Designing an antibody Fv against LOB domain-containing protein 29

The target is LOB domain-containing protein 29 from Pentapetalae, possibly a single domain of it.

Target (residues cited without a prefix): MKMRGCGNSPCGACKFLRRKCVKGCVFSPYFSYEQAAANFAAIHRVFGASNVAKLLAHLPMSDRSQAAVTVSYEAQARLQDPIYGCVSHIFALQQQVVNLQAQLAALKEEAAAHELSS

Starting Fv (heavy chain H: and light chain L:, each numbered sequentially): VH: QVQLQQPGSELVRPGASVKLSCKASGYSIDFDLVHWVKQRPGQGLEWIGNIDTYNGDTNYNEKFKRKATLTVDTSSNTAYMELSSLTSEDSAVYFCTVPPLPYWGQGTSVTVSS VL: DVVMTQTPLSLPVSLGDQASISCRSSQSVNESDGYNYLHWYLQKPGQSPKLLIYKISNRYSGVPDRFSGSGSGTDFTLKISRVEAEDLGVYFCSQERNFRLTFGGGTKLEIK

In silico complex, binder last:
Amino acid sequence: MKMRGCGNSPCGACKFLRRKCVKGCVFSPYFSYEQAAANFAAIHRVFGASNVAKLLAHLPMSDRSQAAVTVSYEAQARLQDPIYGCVSHIFALQQQVVNLQAQLAALKEEAAAHELSS
Amino acid sequence: QVQLQQPGSELVRPGASVKLSCKASGYSIDFDLVHWVKQRPGQGLEWIGNIDTYNGDTNYNEKFKRKATLTVDTSSNTAYMELSSLTSEDSAVYFCTVPPLPYWGQGTSVTVSS
Amino acid sequence: DVVMTQTPLSLPVSLGDQASISCRSSQSVNESDGYNYLHWYLQKPGQSPKLLIYKISNRYSGVPDRFSGSGSGTDFTLKISRVEAEDLGVYFCSQERNFRLTFGGGTKLEIK
Repeated sequence: MKMRGCGNSPCGACKFLRRKCVKGCVFSPYFSYEQAAANFAAIHRVFGASNVAKLLAHLPMSDRSQAAVTVSYEAQARLQDPIYGCVSHIFALQQQVVNLQAQLAALKEEAAAHELSS
Repeated sequence: QVQLQQPGSELVRPGASVKLSCKASGYSIDFDLVHWVKQRPGQGLEWIGNIDTYNGDTNYNEKFKRKATLTVDTSSNTAYMELSSLTSEDSAVYFCTVPPLPYWGQGTSVTVSS
Repeated sequence: DVVMTQTPLSLPVSLGDQASISCRSSQSVNESDGYNYLHWYLQKPGQSPKLLIYKISNRYSGVPDRFSGSGSGTDFTLKISRVEAEDLGVYFCSQERNFRLTFGGGTKLEIK
């Protein structure tokens, strides 16, 4: 039972845009959660409300919820790292892989040394 | 770069009408509440009304209800305000604005002169 | 509509002084979402208003931290801790409850 985004309380998109939220709002199904207005502010700054509305309208209904999550994630990542956006998370994971590979190599050398001493 | 573009000035005769434009560039104006504001020389800001560019709904300050008519043409990315039956009291700078973004046009100076 | 009463009308200062501008609303500016949509703008001659503070106390991007907003209920204040030459101009408070804007009468910040 979802009563958010219409009636007495605007969805996060309409709250940010300071406009009346009416039935049929393209954003209401995906931006009615508690932090939605803050996320939509980022989306609007990075992509624009119109562009996101067009994106959602062109997707099958089954894909729209995931698309809304994806654009929210990318918008937040770009505000934190304007050059790389969500790609900065890839760099962090790559460094973590390098570190874990080094740790594994050290453990293998240690294990090999232990076997030889016995 | 996002801008609300307004013509700099309009010279009009008493009794005539004028249609002021507010063209968005750098984004699409099709999900905004566009407000219009009047400022007479050396005076404060006076709200005229607004238009929801998605559904065309309007709200007017009662003082301007018979003076101003707000429209939008999303295909040209432009909001409009028509002022009718112009008098010298209508000589002012008129701004369009979308506060949450926050964008203000540079204003159109309307001069009503015999 | 909500009437906004702004004082003083004129505020002469020396550079480096603290400045304080008051704005009072005739009724609550609280929206159904729990926020007070009370904003402060600076307008320089021949220019459009520029946003300084939104929702009582939030500085807009690029606004120096010498600007601060406060208030609750119907009483709101803008403070400038050390006035600089670039701060001179006319300051307006505004509100947008029920999607209807009203503005304070303005405060001219000028050199003594």

None of these binders was made or assayed, so every structure and effect on binding is a prediction.

Round 1. The H:p.Asp52Asn + H:p.Tyr54Asp change seemed to hurt predicted binding badly. In CDR-H2, H:Asp52 had formed a salt bridge with Arg19 in a target loop, while H:Tyr54 only grazed that arginine. The variant could not be docked reliably. Neutralizing the aspartate was a plausible cause, although the two replacements could not be separated.

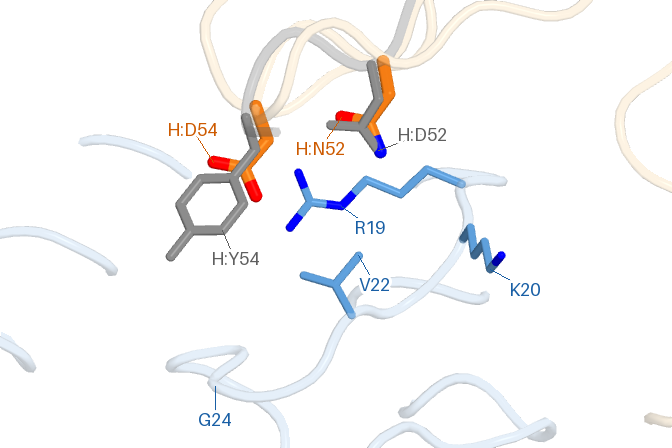
H:p.Asp52Asn + H:p.Tyr54Asp near Arg19, Lys20, Val22 and Gly24, with old side chains gray, new ones orange and target residues blue. The close-ups each come from a single predicted structure, whose polar contacts are dashed; the text counts only contacts that most of the models share.

Round 2. Bottom line on L:p.Arg97Lys: predicted binding was essentially unaffected. This CDR-L3 arginine had only brushed Arg18, and the lysine made no persistent contact. A swap that preserved the charge at a peripheral position presumably mattered little, and the starting design remained the running best.

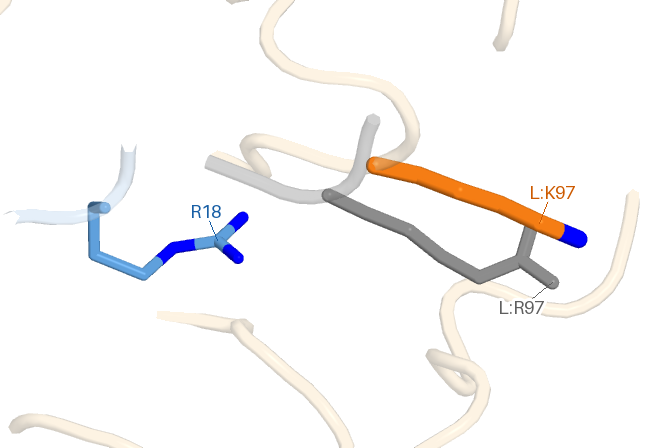
L:p.Arg97Lys beside Arg18.

Round 3. With L:p.Phe99Tyr, the model suggested the binder might well bind the target more avidly. The CDR-L3 phenylalanine had lain against Arg18, Arg19 and Lys20, and tyrosine kept the same neighbors. A ring with a polar tip may have suited those long, charged side chains, but no new contact accounted for the gain. This became the running best.

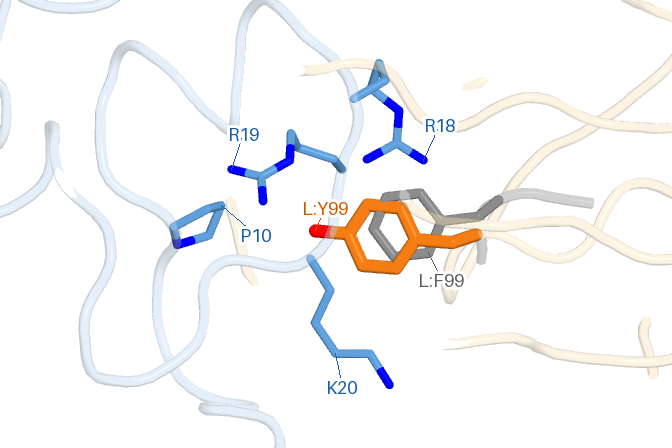
L:p.Phe99Tyr with Pro10, Arg18, Arg19 and Lys20.

Round 4. The L:p.Tyr37Leu change appeared to do serious harm to modelled binding. The CDR-L1 tyrosine had rested against Arg18, whereas leucine lost its hold on the target and the Fv shifted. The L:Glu31 salt bridge and the L:Glu96 backbone hydrogen bond to Arg18 also went, as did the contact of H:Leu101 with Phe16. I inferred that the tyrosine helped hold the arginine where its other partners could reach it.

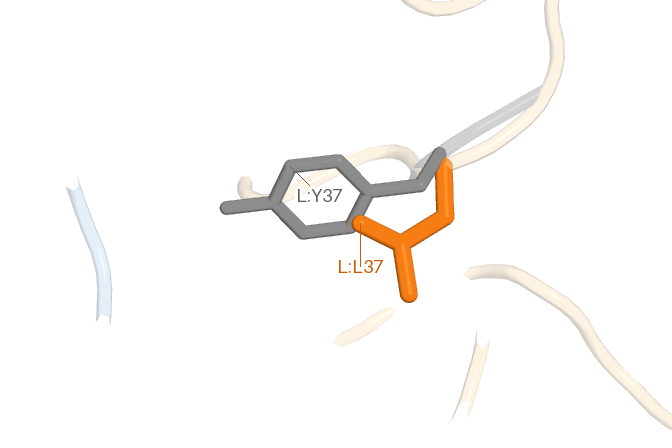
L:p.Tyr37Leu, with the old binder laid onto the new pose and no target residue close enough to draw.

Round 5. Bottom line on H:p.Phe31Asn: much poorer predicted binding. In the running best, this CDR-H1 ring sat in a largely nonpolar patch, between the loop residues Val26 and Phe27 and the helical Ala49, Ser50 and Ala53. With asparagine, no credible complex emerged. A small polar amide was probably a poor substitute for that broad hydrophobic surface.

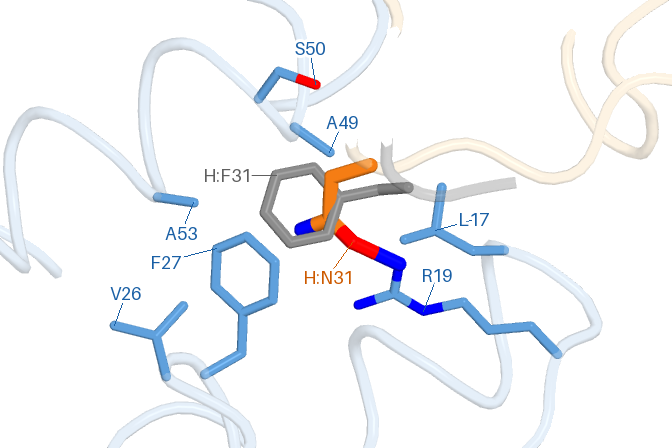
H:p.Phe31Asn among Leu17, Arg19, Val26, Phe27, Ala49, Ser50 and Ala53.

Round 6. With L:p.Tyr37Asp, the binder was predicted to bind far less avidly. Aspartate could in principle have paired with Arg18, which the tyrosine had supported, but the model found no dependable binding mode. A complementary charge apparently could not replace the reach and flat face of the ring.

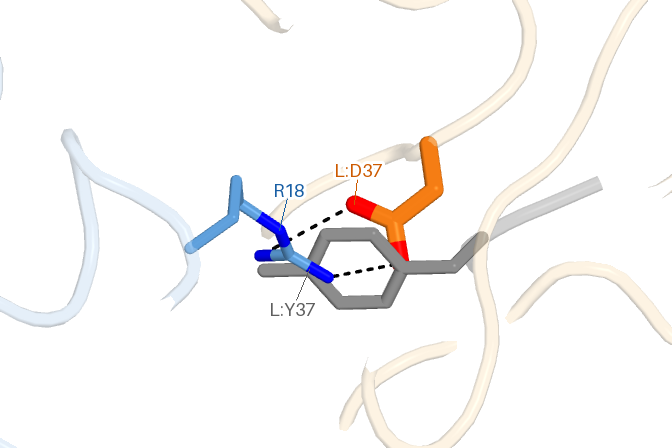
L:p.Tyr37Asp beside Arg18.

Round 7. The L:p.Tyr37Ile change seemed to weaken computed binding. Isoleucine did maintain contact with Arg18, yet the L:Glu31 salt bridge, the L:Glu96 backbone hydrogen bond and the contact between H:Leu101 and Phe16 disappeared, as they had with leucine. Merely touching the arginine was evidently not enough to keep the surrounding interactions in place.

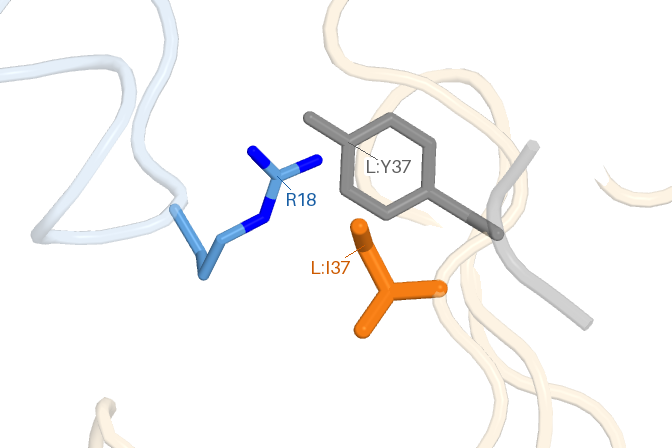
L:p.Tyr37Ile next to Arg18.

Round 8. Bottom line on H:p.Leu33Trp + L:p.Tyr35Asp: poorer binding in the prediction. In CDR-H1, tryptophan traded the leucine's contact with Arg19 for a hydrogen bond to the Arg18 backbone. In CDR-L1, aspartate turned a glancing contact with Lys15 into a salt bridge. Meanwhile H:Phe31 came away from Val26. The new polar interactions may not have repaid the lost packing, though neither replacement could be blamed individually.

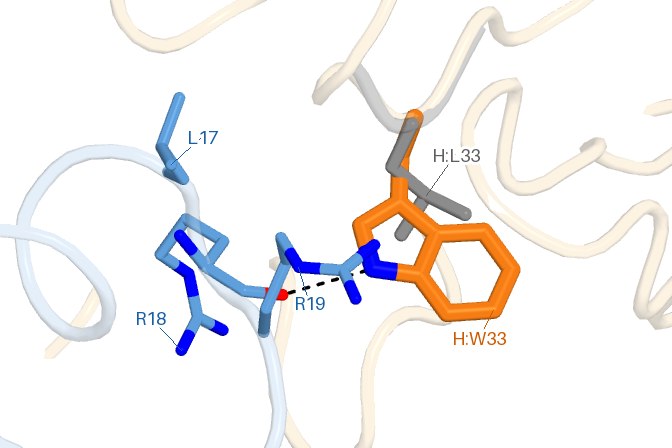
H:p.Leu33Trp near Leu17, Arg18 and Arg19, with the old binder laid onto the new pose.

Round 9. With H:p.Pro100Thr + L:p.Tyr99Arg, the binder was expected to hold the target much less avidly, and its placement became uncertain. The CDR-H3 proline had nestled against Leu17 and Arg18, and the tyrosine against Arg18, Arg19 and Lys20. Threonine may have loosened the short CDR-H3 loop, while arginine brought positive charge to an already basic stretch. Either could have been responsible.

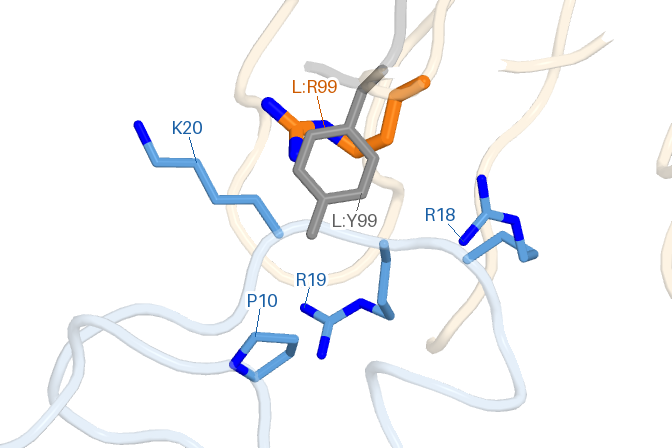
L:p.Tyr99Arg with Pro10, Arg18, Arg19 and Lys20.

Round 10. The H:p.Phe31Tyr + L:p.Tyr37Val change looked harmful to predicted binding. H:Tyr31 retained most of the phenylalanine's patch, giving up Ser50 and adding Leu17 and Arg19. Valine made no lasting contact with Arg18; L:Tyr35 now leaned on that arginine and on Lys15, and H:Leu101 left Phe16. The earlier results at L:Tyr37 made valine the likelier culprit, without proving it.

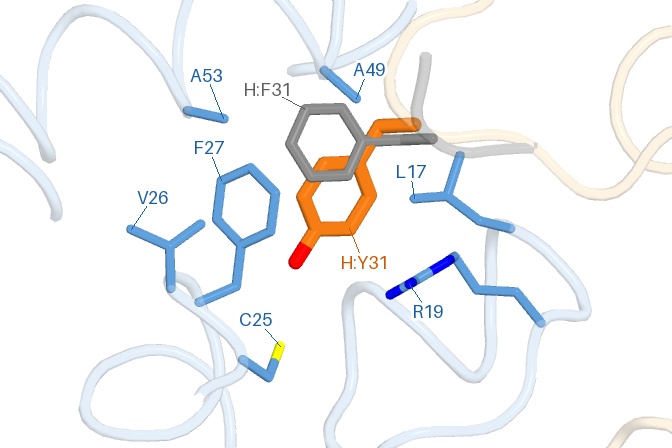
H:p.Phe31Tyr among Leu17, Arg19, Cys25, Val26, Phe27, Ala49 and Ala53.

Round 11. Bottom line on H:p.Tyr54Trp + L:p.Tyr37Lys: a steep fall in modelled binding. H:Tyr54 had only skimmed Arg19 and Val26, while L:Tyr37 had buttressed Arg18, and the variant had no trustworthy docked position. Lysine both removed the ring and set a like charge beside the arginine. That could have sufficed, so little could be concluded about the tryptophan.

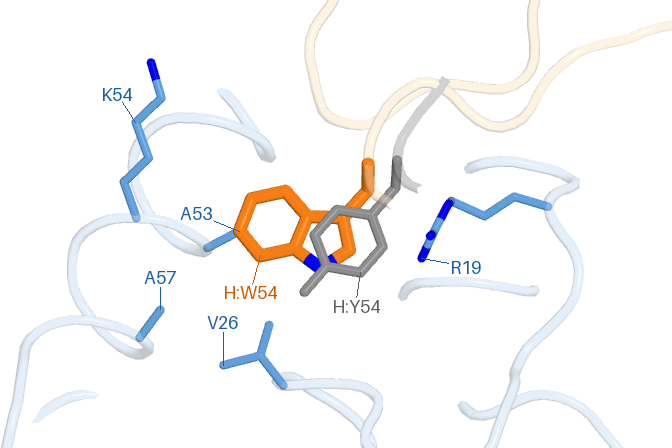
H:p.Tyr54Trp near Arg19, Val26, Ala53, Lys54 and Ala57.

Round 12. With H:p.Leu33Tyr + H:p.Tyr54Phe, the prediction was for far less avid binding, again without a convincing complex. The leucine had pressed against Arg19, and H:Tyr54 had lightly touched Arg19 and Val26. As in round 8, a larger aromatic replacing H:Leu33 accompanied a loss, suggesting limited room, although removal of the H:Tyr54 hydroxyl might also have mattered.

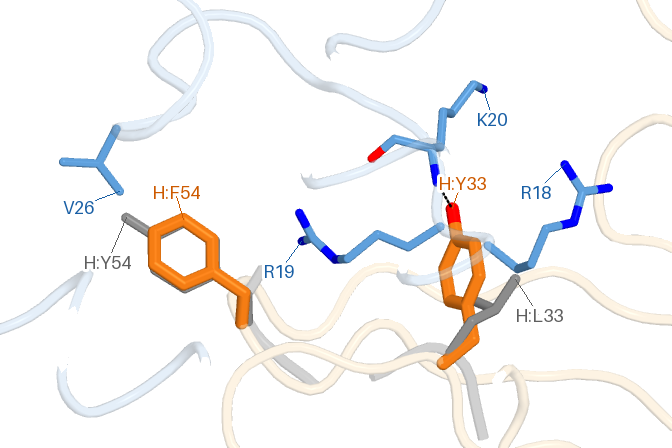
H:p.Leu33Tyr + H:p.Tyr54Phe with Arg18, Arg19, Lys20 and Val26.

Round 13. The H:p.Phe31Tyr + H:p.Leu101Glu change seemed to help predicted binding. H:Tyr31 stayed against Val26, Phe27 and Ala53, exchanged Ala49 and Ser50 for Leu17 and Arg19, and hydrogen-bonded to the Val26 backbone. In CDR-H3, glutamate replaced the leucine's nonpolar contacts with the helical Phe16 and His44 by a hydrogen bond to His44. H:Asp30 also gained a salt bridge with Lys54, and H:Pro99 took over from H:Pro100 against Arg18. Both new side chains had found polar partners, so I could credit neither alone. The pair joined L:Tyr99 in the running best.

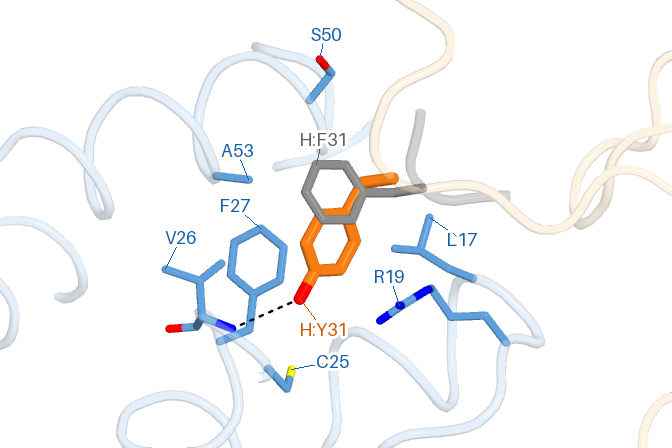
H:p.Phe31Tyr among Leu17, Arg19, Cys25, Val26, Phe27, Ser50 and Ala53.

Round 14. Bottom line on H:p.Pro99Leu: weaker predicted binding. Proline and leucine both lay against Arg18, so the contacts did not explain the loss. The proline may have been restraining the CDR-H3 backbone in a way leucine could not.

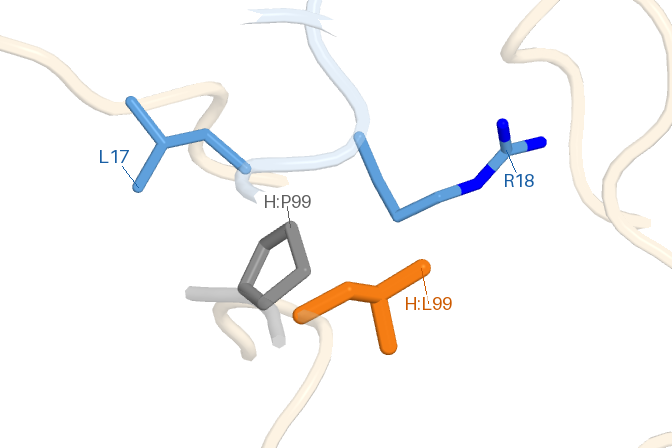
H:p.Pro99Leu beside Leu17 and Arg18.

Round 15. With H:p.Asp30Gly, the binder might well bind more avidly, according to the model. The CDR-H1 aspartate had hydrogen-bonded to Ser50 and formed a salt bridge with Lys54, whereas glycine only grazed Ser50. However, H:Tyr31 gained Cys25 and Ala49 while releasing Leu17, and H:Tyr54 settled onto Val26. Glycine perhaps let the neighboring rings seat better, outweighing the lost polar bonds. This replacement was kept.

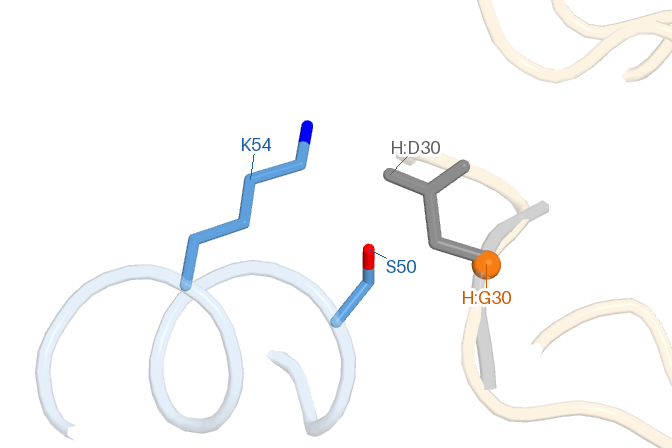
H:p.Asp30Gly near Ser50 and Lys54.

The round 15 design was the best overall, carrying H:p.Asp30Gly + H:p.Phe31Tyr + H:p.Leu101Glu + L:p.Phe99Tyr. Its interface was modelled with confidence, and its predicted binding was far better than that of the starting Fv.

Final Fv: VH: QVQLQQPGSELVRPGASVKLSCKASGYSIGYDLVHWVKQRPGQGLEWIGNIDTYNGDTNYNEKFKRKATLTVDTSSNTAYMELSSLTSEDSAVYFCTVPPEPYWGQGTSVTVSS VL: DVVMTQTPLSLPVSLGDQASISCRSSQSVNESDGYNYLHWYLQKPGQSPKLLIYKISNRYSGVPDRFSGSGSGTDFTLKISRVEAEDLGVYFCSQERNYRLTFGGGTKLEIK

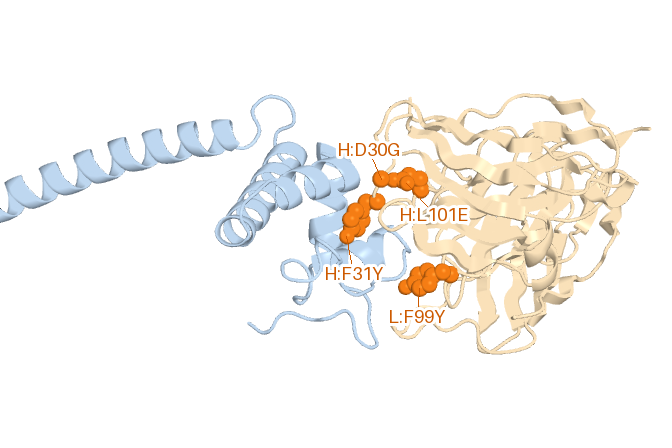
The whole final complex, with the target pale blue, the binder pale orange and side chains that differ from the start as orange spheres.

The predictions favored a binder that surrounded the target's basic loop with rings and acids. Arg18 was held by L:Tyr37, L:Glu31, L:Glu96 and H:Pro99, and Arg19 by H:Asp52 and the modestly sized H:Leu33, with L:Tyr99 spanning both arginines and Lys20. The patch around Val26, Phe27, Ala49 and Ala53 suited an aromatic at H:31, finally tyrosine, with glycine preferred to aspartate just before it. His44 accepted a hydrogen-bonding glutamate at H:101, though that replacement was only tried alongside H:Tyr31.

The predictions argued most consistently against replacing L:Tyr37 with aliphatic or charged residues, and also against a small polar residue at H:31 or leucine in place of H:Pro99. Evidence from paired replacements cautioned against bulky rings at H:33, added positive charge near the loop, and giving up H:Asp52 or H:Pro100. Extra salt bridges did not reliably improve modelled binding, and keeping the aromatic side chains well seated appeared to matter more.